# Designing a minibinder against a DUF3006 protein

The surface this binder covers has two parts: a helix rich in methionine, valine and leucine, and neighbouring strands where aromatic side chains lie among charged ones. It belongs to a DUF3006 domain-containing protein from Bacillaceae. None of these binders has been made or tested, and all structures and binding effects are predictions.

Target sequence: MKGFLDRIEDQQFAVILVEELNQEFILPKEKLPPDSTEKSYFDVTVENGQITAITWNEQETSAQQQKVDDMMEKLRSKSKGSKYKK

Starting binder sequence: STLLEEQMKLIEKKINNILNRLKKLSAKEIEEKAKEADQEFKQVLEKAEKNIPGDDPEAEVLKTAFIYIRHDFRKAIYELIKEKRKEEAKQ

A model of the two together, with the target as the first chain:
């Protein structure tokens, strides 16, 4: 199943969202694959309420980011149009 | 569709309302309220999700977009805390 890295708290704890379970999981950041970043997607195994395996899914990370970017651009270009107001 | 566009407008307005309320507070007060603000916004997104037709071919992309929007909202709160800390340190 898919996990989403939402944030790292206290520079120690990764918060992984698993939408299929509608749950957040806390994982020590050392258990993350190397160089994991926010908004990354992972293939996760959940057993007894805990993540027992986690591997980065580059294809899902890129695909979901592109789908979301395309949708957001469509919606904002119809209503407000400008992304360059600093 | 039109319903989705209305939901997105309401979501953007709610983001701005919450952030504007937080901007009036100190860094410490924002930190204390950050979880409450996130929960308030989560409920807005859950209501918007219920308005997505179950047969909409873009329903899964919309759910993913809501995850990204909520992440960006939490990050905006964190950046506001950083800005407030810098202002308070200069006093």

The 91-residue binder has three helices. Helix 3 makes most of the contacts, reaching both the target's helix around Val68 and Met71 and its strands around Phe4, while helix 1 adds contacts with the target's helix. Each round is compared with the reference, the best design so far, which is initially the starting binder.

## Round 1

What happens when binder helix 3 takes the changes Glu58 to Ser and Val61 to Met?

Predicted binding is weaker, and the reference stays. Both original residues rest against target Met71, with Glu58 also forming a salt bridge to target Lys74 and Val61 touching target Lys67. The variant cannot be placed reliably, so the lost charge and the longer side chain are both possible causes.

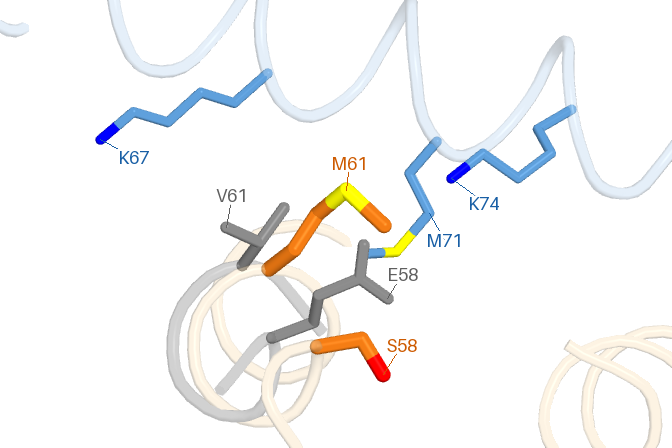
Glu58 to Ser and Val61 to Met are overlaid on the earlier pose, with old side chains gray, new ones orange, and target Lys67, Met71 and Lys74 blue. Throughout, dashed lines are the polar contacts of just the one model drawn; a bond that most other predictions lack is treated as absent in the text.

## Round 2

How does the binder fare with Tyr68 to Thr, also in helix 3?

The modelled interaction gets weaker, so the change is dropped. The tyrosine spans both parts of the site, touching target Phe4, Lys39, Tyr41, Gln65 and Val68 and hydrogen bonding to the Gln65 backbone. Threonine is probably too short to do this, although its position is uncertain.

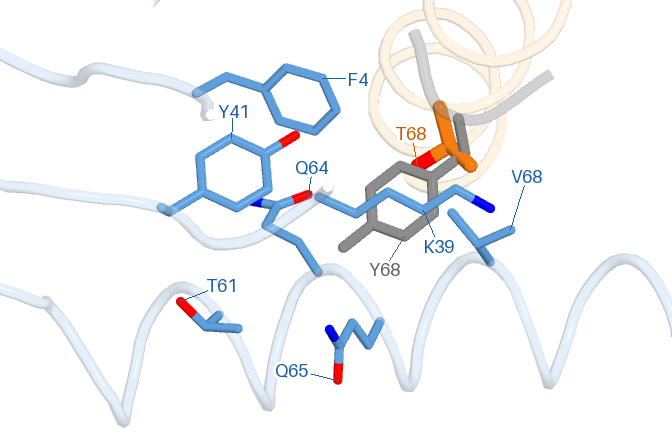
Binder Tyr68 to Thr is shown among target Phe4, Lys39, Tyr41, Gln65 and Val68.

## Round 3

What does reversing a binder charge with Glu58 to Lys do?

This variant is expected to be a weaker binder and is set aside. No dependable pose emerges, but a lysine in place of the glutamate that pairs with target Lys74 plausibly turns attraction into repulsion.

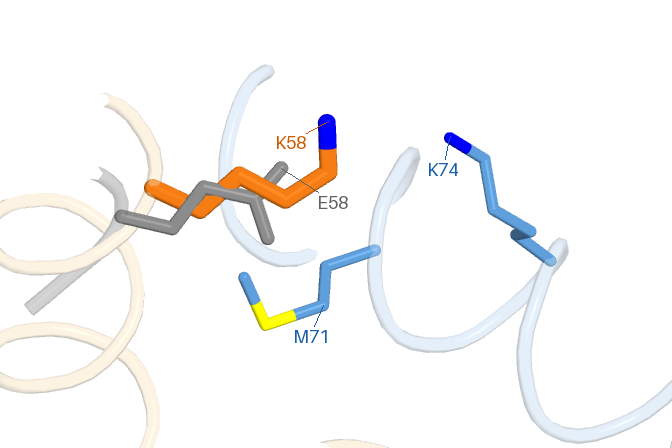
Binder Glu58 to Lys appears beside target Met71 and Lys74.

## Round 4

What follows from Ile67 to Leu together with Glu79 to Lys in binder helix 3?

Predicted binding is stronger, and this design becomes the reference. Ile67 touches target Phe4 and Glu19, whereas leucine keeps only Phe4. Position 79 has no lasting contact in either form.

Elsewhere, binder Lys63 gains a salt bridge to target Glu19, and target Tyr41 trades its contact with binder Tyr68 for a hydrogen bond with binder Thr64. Leucine's different branching may let the helix settle better, but neither change can be credited alone.

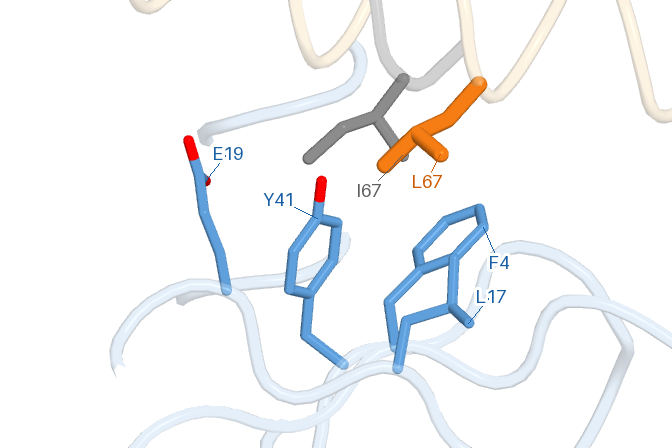
Binder Ile67 to Leu is drawn with target Phe4, Leu17, Glu19 and Tyr41.

## Round 5

What is the effect of Tyr68 to Asp in the binder?

The modelled interaction gets far weaker, and the tyrosine stays. Its ring lies against target Phe4, Lys39, Gln65 and Val68. The variant has no trustworthy pose, but aspartate would likely give up that packing and put a charge in a partly nonpolar spot, where shedding water is costly.

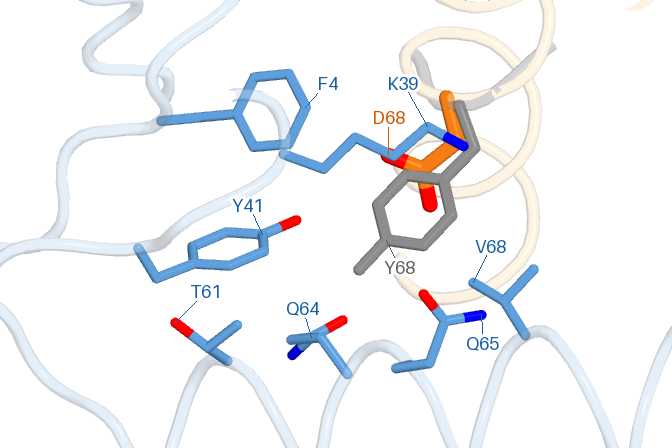
Binder Tyr68 to Asp is laid onto the earlier pose near target Phe4, Lys39, Gln65 and Val68.

## Round 6

How does Val61 to Trp, a much larger side chain, affect the binder?

Predicted binding is weaker, so valine remains. Tryptophan touches the same target residues, Lys67 and Met71, but binder Glu58 loses its packing against target Met71, and binder Ala65 loses target Val68. The bulky ring may hold the two helices apart.

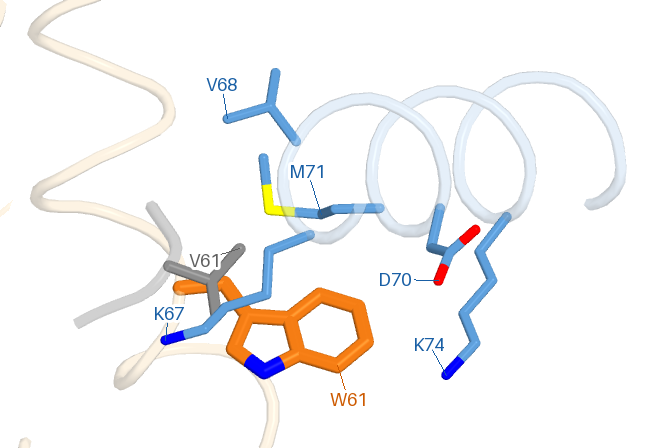
Binder Val61 to Trp is shown with target Lys67, Val68, Asp70, Met71 and Lys74.

## Round 7

What happens with the uncharged replacement Tyr68 to Gln in the binder?

A weaker binder is expected, and the reference holds. Glutamine's contacts cannot be assigned with confidence. It can form hydrogen bonds, but it lacks the broad, flat face that seems to suit target Phe4 and Val68.

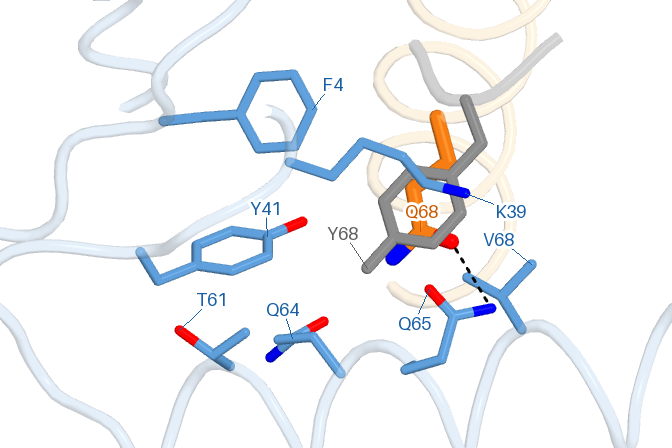
Binder Tyr68 to Gln appears among target Phe4, Lys39, Tyr41, Gln65 and Val68.

## Round 8

What comes of pairing Glu5 to Gln in binder helix 1 with Asp72 to Gly in helix 3?

The modelled interaction gets weaker, and neither change is kept. Position 5 leaves target Lys78 to touch Leu75 and hydrogen bond to the Lys74 backbone, while glycine loses the salt bridge from Asp72 to target Lys39.

Binder Leu67, Tyr68 and Ile69 also gain contacts. The missing bridge, or glycine's tendency to loosen a helix, may outweigh these gains, though the two changes are not tested separately.

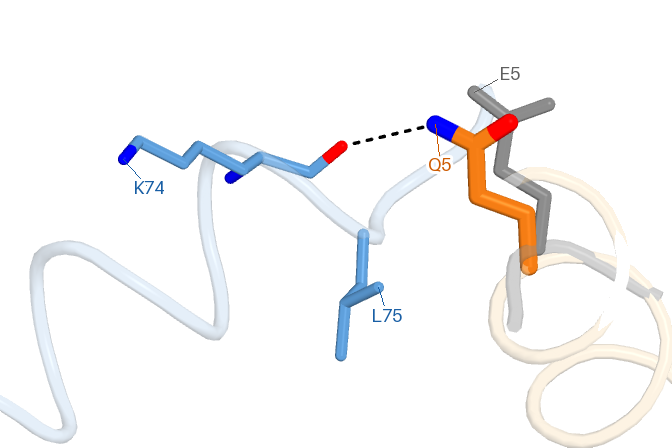
Binder Glu5 to Gln is shown near target Lys74 and Leu75, with the old binder laid onto the new pose.

## Round 9

How do Leu67 to Arg and His71 to Arg, both facing the target's strands, affect the binder?

Predicted binding is weaker, so both are discarded. Arg67 keeps target Phe4 and adds Leu17, a salt bridge to Glu19 and a hydrogen bond to Tyr41. Arg71 exchanges the histidine's contacts with target Glu38 and Lys39 for Phe4, Ser40 and the Leu5 backbone.

Meanwhile, binder Lys63 and Asp72 lose their salt bridges, and binder Tyr68 shifts from target Lys39 to Ser40 and Tyr41. The new contacts appear to displace a more favorable arrangement.

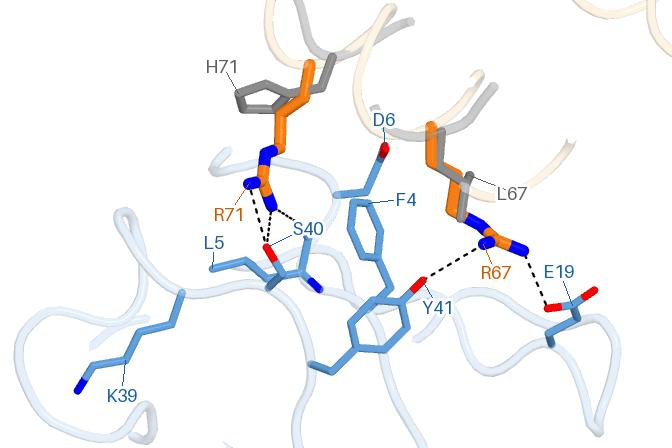
Binder Leu67 to Arg and His71 to Arg are drawn with target Phe4, Leu5, Glu19, Lys39, Ser40 and Tyr41.

## Round 10

What does Glu60 to Lys in binder helix 3 do?

Predicted binding is about the same, and the reference keeps glutamate. Neither side chain makes a lasting contact with the target. Binder Glu12 picks up target Ser82 and Lys83, and binder Leu67 reaches target Leu17, without evident benefit.

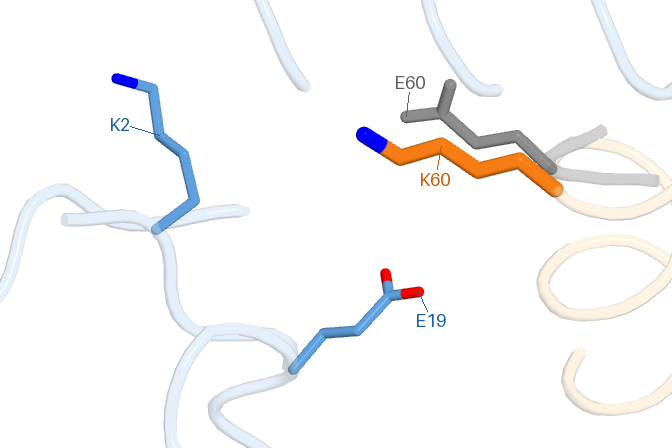
Binder Glu60 to Lys is shown with target Lys2 and Glu19.

## Round 11

What results from Met8 to Ile in binder helix 1 plus Arg74 to Lys in helix 3?

The design is expected to be a weaker binder and is not carried forward. Met8 lies against target Met72 and Leu75. Arg74 rests on target Arg7 and holds target Asp6 through a salt bridge and a backbone hydrogen bond.

With no reliable pose, either change could be responsible. Isoleucine lacks methionine's flexible reach, and lysine offers fewer hydrogen bonds than arginine.

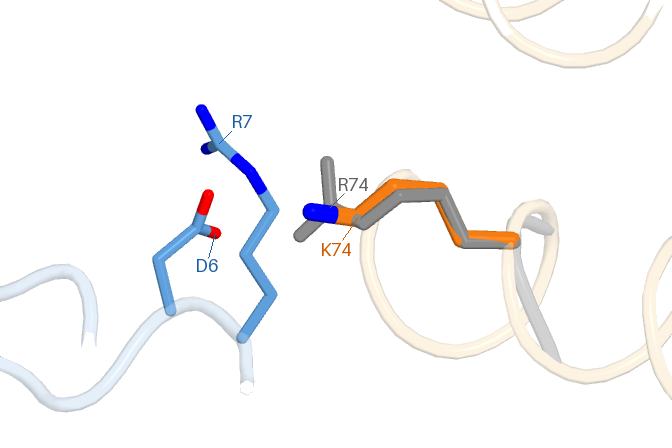
Binder Arg74 to Lys is overlaid on the earlier pose beside target Asp6 and Arg7.

## Round 12

How does the binder respond to Glu5 to Asp combined with Tyr68 to Asp?

Predicted binding is far weaker, and the reference stands. Glu5 touches target Lys78 and Tyr68 sits against target Phe4 and Val68, but the variant's placement is unresolved. Round 5 suggests that aspartate at position 68 is enough to explain the drop.

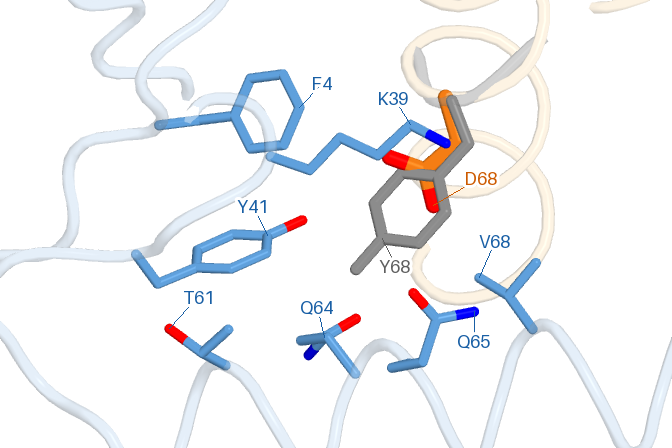
Binder Tyr68 to Asp is superimposed on the earlier pose among target Phe4, Lys39, Gln65 and Val68.

## Round 13

What happens when Leu62 to Phe and Leu67 to Phe add aromatic rings to binder helix 3?

The modelled interaction gets much weaker, so both leucines stay. Leu62 touches target Met71, and Leu67 touches target Phe4. Larger, rigid rings may crowd one or both sites, but there is no dependable structure to show which.

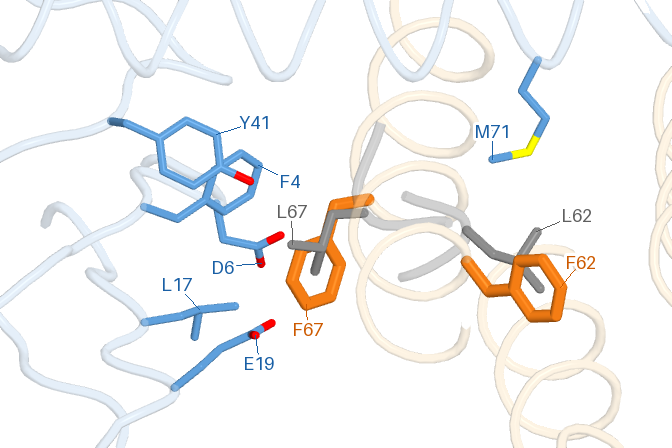
Binder Leu62 to Phe and Leu67 to Phe appear with target Phe4, Leu17, Tyr41 and Met71.

## Round 14

What is the effect of Lys47 to Glu in binder helix 2 with Val61 to Glu in helix 3?

A far weaker binder is expected, and the pair is rejected. Lys47 has no persistent target contact, whereas Val61 nestles against target Lys67 and Met71. A charge in that nonpolar contact is the likelier cause, although the changes come together and the new pose is uncertain.

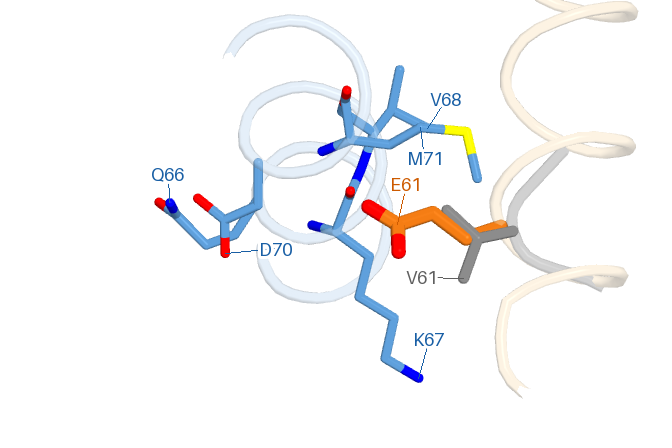
Binder Val61 to Glu is laid onto the earlier pose near target Lys67, Val68, Asp70 and Met71.

## Round 15

How does shortening a binder side chain with Leu67 to Val turn out?

Predicted binding is weaker, and leucine is retained. Valine still touches target Phe4, but binder Glu58, Lys63 and Thr64 lose contacts with target Met71, Glu19 and Tyr41, respectively. Binder Ala65 gains target Met71, and binder Arg74 pairs with target Glu24. The shorter side chain may seat the helix less favorably.

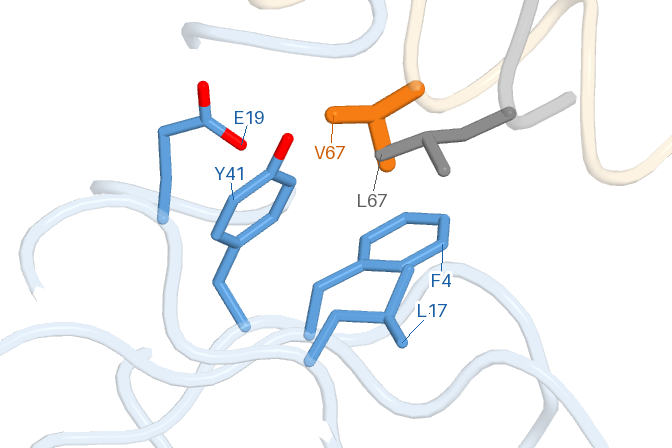
Binder Leu67 to Val is drawn with target Phe4, Leu17, Glu19 and Tyr41.

## Round 16

What follows from Glu49 to Lys in binder helix 2?

The modelled interaction gets stronger, making this the new reference. Neither residue holds a steady contact with the target. Binder Leu67 gains target Leu17, while the salt bridge and hydrogen bond acquired in round 4 disappear, so the contacts do not readily explain the gain.

Glu49 lies near target Glu19 in the starting design, which makes relief of longer-range repulsion one possibility.

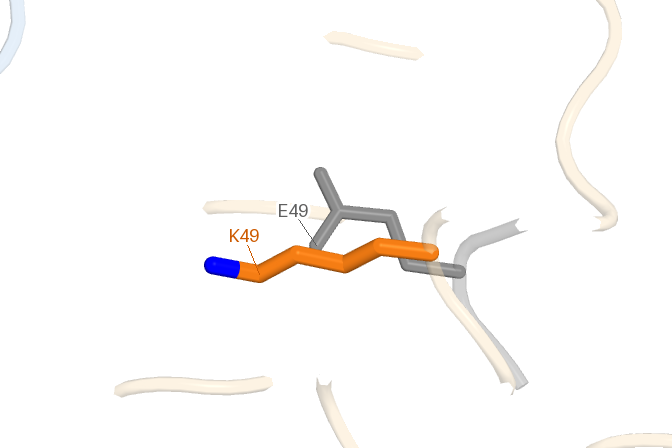
Binder Glu49 to Lys is shown with no target residue close enough to draw.

## Round 17

What comes of Tyr68 to Asp alongside His71 to Arg in the binder?

Predicted binding is much weaker, and neither change is adopted. Both original residues touch target Lys39, with Tyr68 also reaching target Phe4, Gln65 and Val68 and His71 hydrogen bonding to target Glu38. The variant cannot be positioned with confidence, but the result matches the other designs with aspartate at position 68.

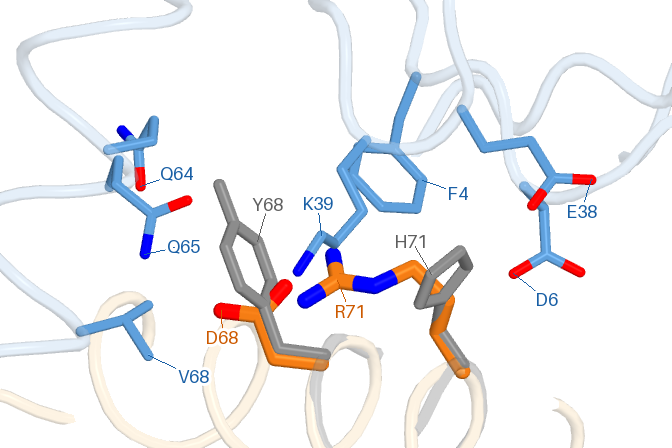
Binder Tyr68 to Asp and His71 to Arg are overlaid on the earlier pose with target Phe4, Glu38, Lys39, Gln65 and Val68.

## Round 18

How does the binder fare with Lys47 to Glu in helix 2 and Ile52 to Leu in the following loop?

It is expected to be a far stronger binder and becomes the reference. Neither position steadily touches the target before or after. Binder Leu62 and Leu67 lose target Met71 and Leu17, respectively, and binder Thr64 loses its hydrogen bond to target Gln64.

The contacts do not explain the gain, which might arise within the binder's own fold and cannot be assigned to either change. Glu47's presence here does support Val61 to Glu as the likely problem in round 14.

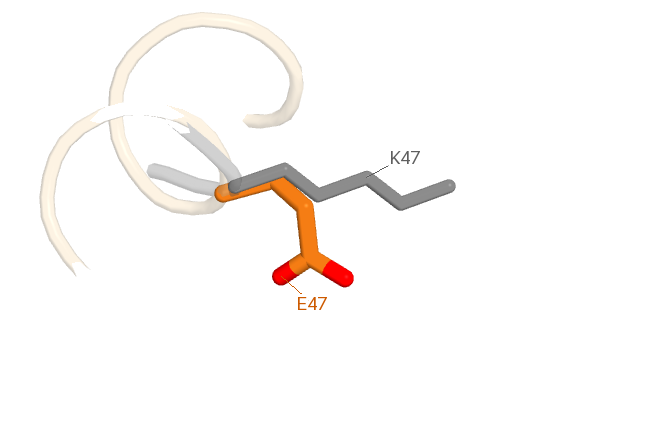
Binder Lys47 to Glu is shown without target residues, as none lies near enough.

## The final design

The best design is that of round 18, with predicted binding far stronger than at the start and a confidently modelled interface. It carries Lys47 to Glu, Glu49 to Lys, Ile52 to Leu, Ile67 to Leu and Glu79 to Lys.

Final binder sequence: STLLEEQMKLIEKKINNILNRLKKLSAKEIEEKAKEADQEFKQVLEEAKKNLPGDDPEAEVLKTAFLYIRHDFRKAIYKLIKEKRKEEAKQ

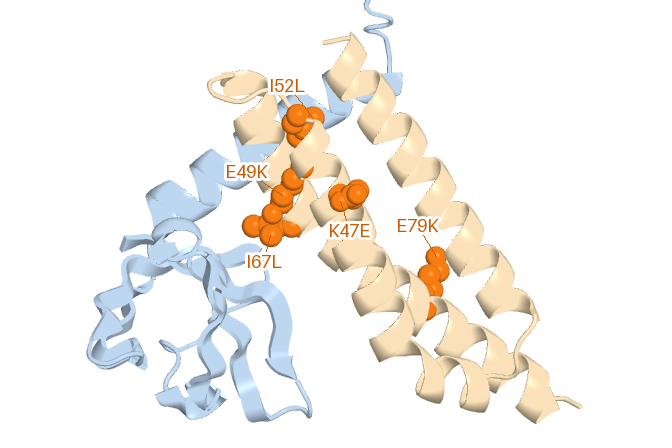
The whole final complex shows the target in pale blue and the binder in pale orange, with side chains that differ from the start as orange spheres.

## What this target wants from a binder

The predictions favor a helix that bridges the target's helix and strands, with an aromatic residue at the junction. Binder Tyr68 fills that role against target Phe4, Lys39, Gln65 and Val68. Threonine and glutamine there weaken predicted binding, and aspartate weakens it greatly.

Along the target's helix, the models favor modestly sized nonpolar side chains: binder Val61 against target Met71, binder Ala65 against target Val68, and binder Met8 and Ile69 against target Met72. Binder Glu58 supplies a negative charge for target Lys74. On the strands, they favor binder Leu67 against target Phe4, with binder His71 hydrogen bonding to target Glu38 and binder Arg74 pairing with target Asp6, though the last two are only varied alongside other changes.

The predictions argue against great bulk or a negative charge at binder position 61, a positive charge at 58 and valine at 67. Phenylalanines at both 62 and 67, or arginines at both 67 and 71, are also disfavored. Additional contacts do not reliably strengthen predicted binding, and four of the five retained changes have no steady target contact. The favored approach is to preserve the central interface while exploring the positions around it.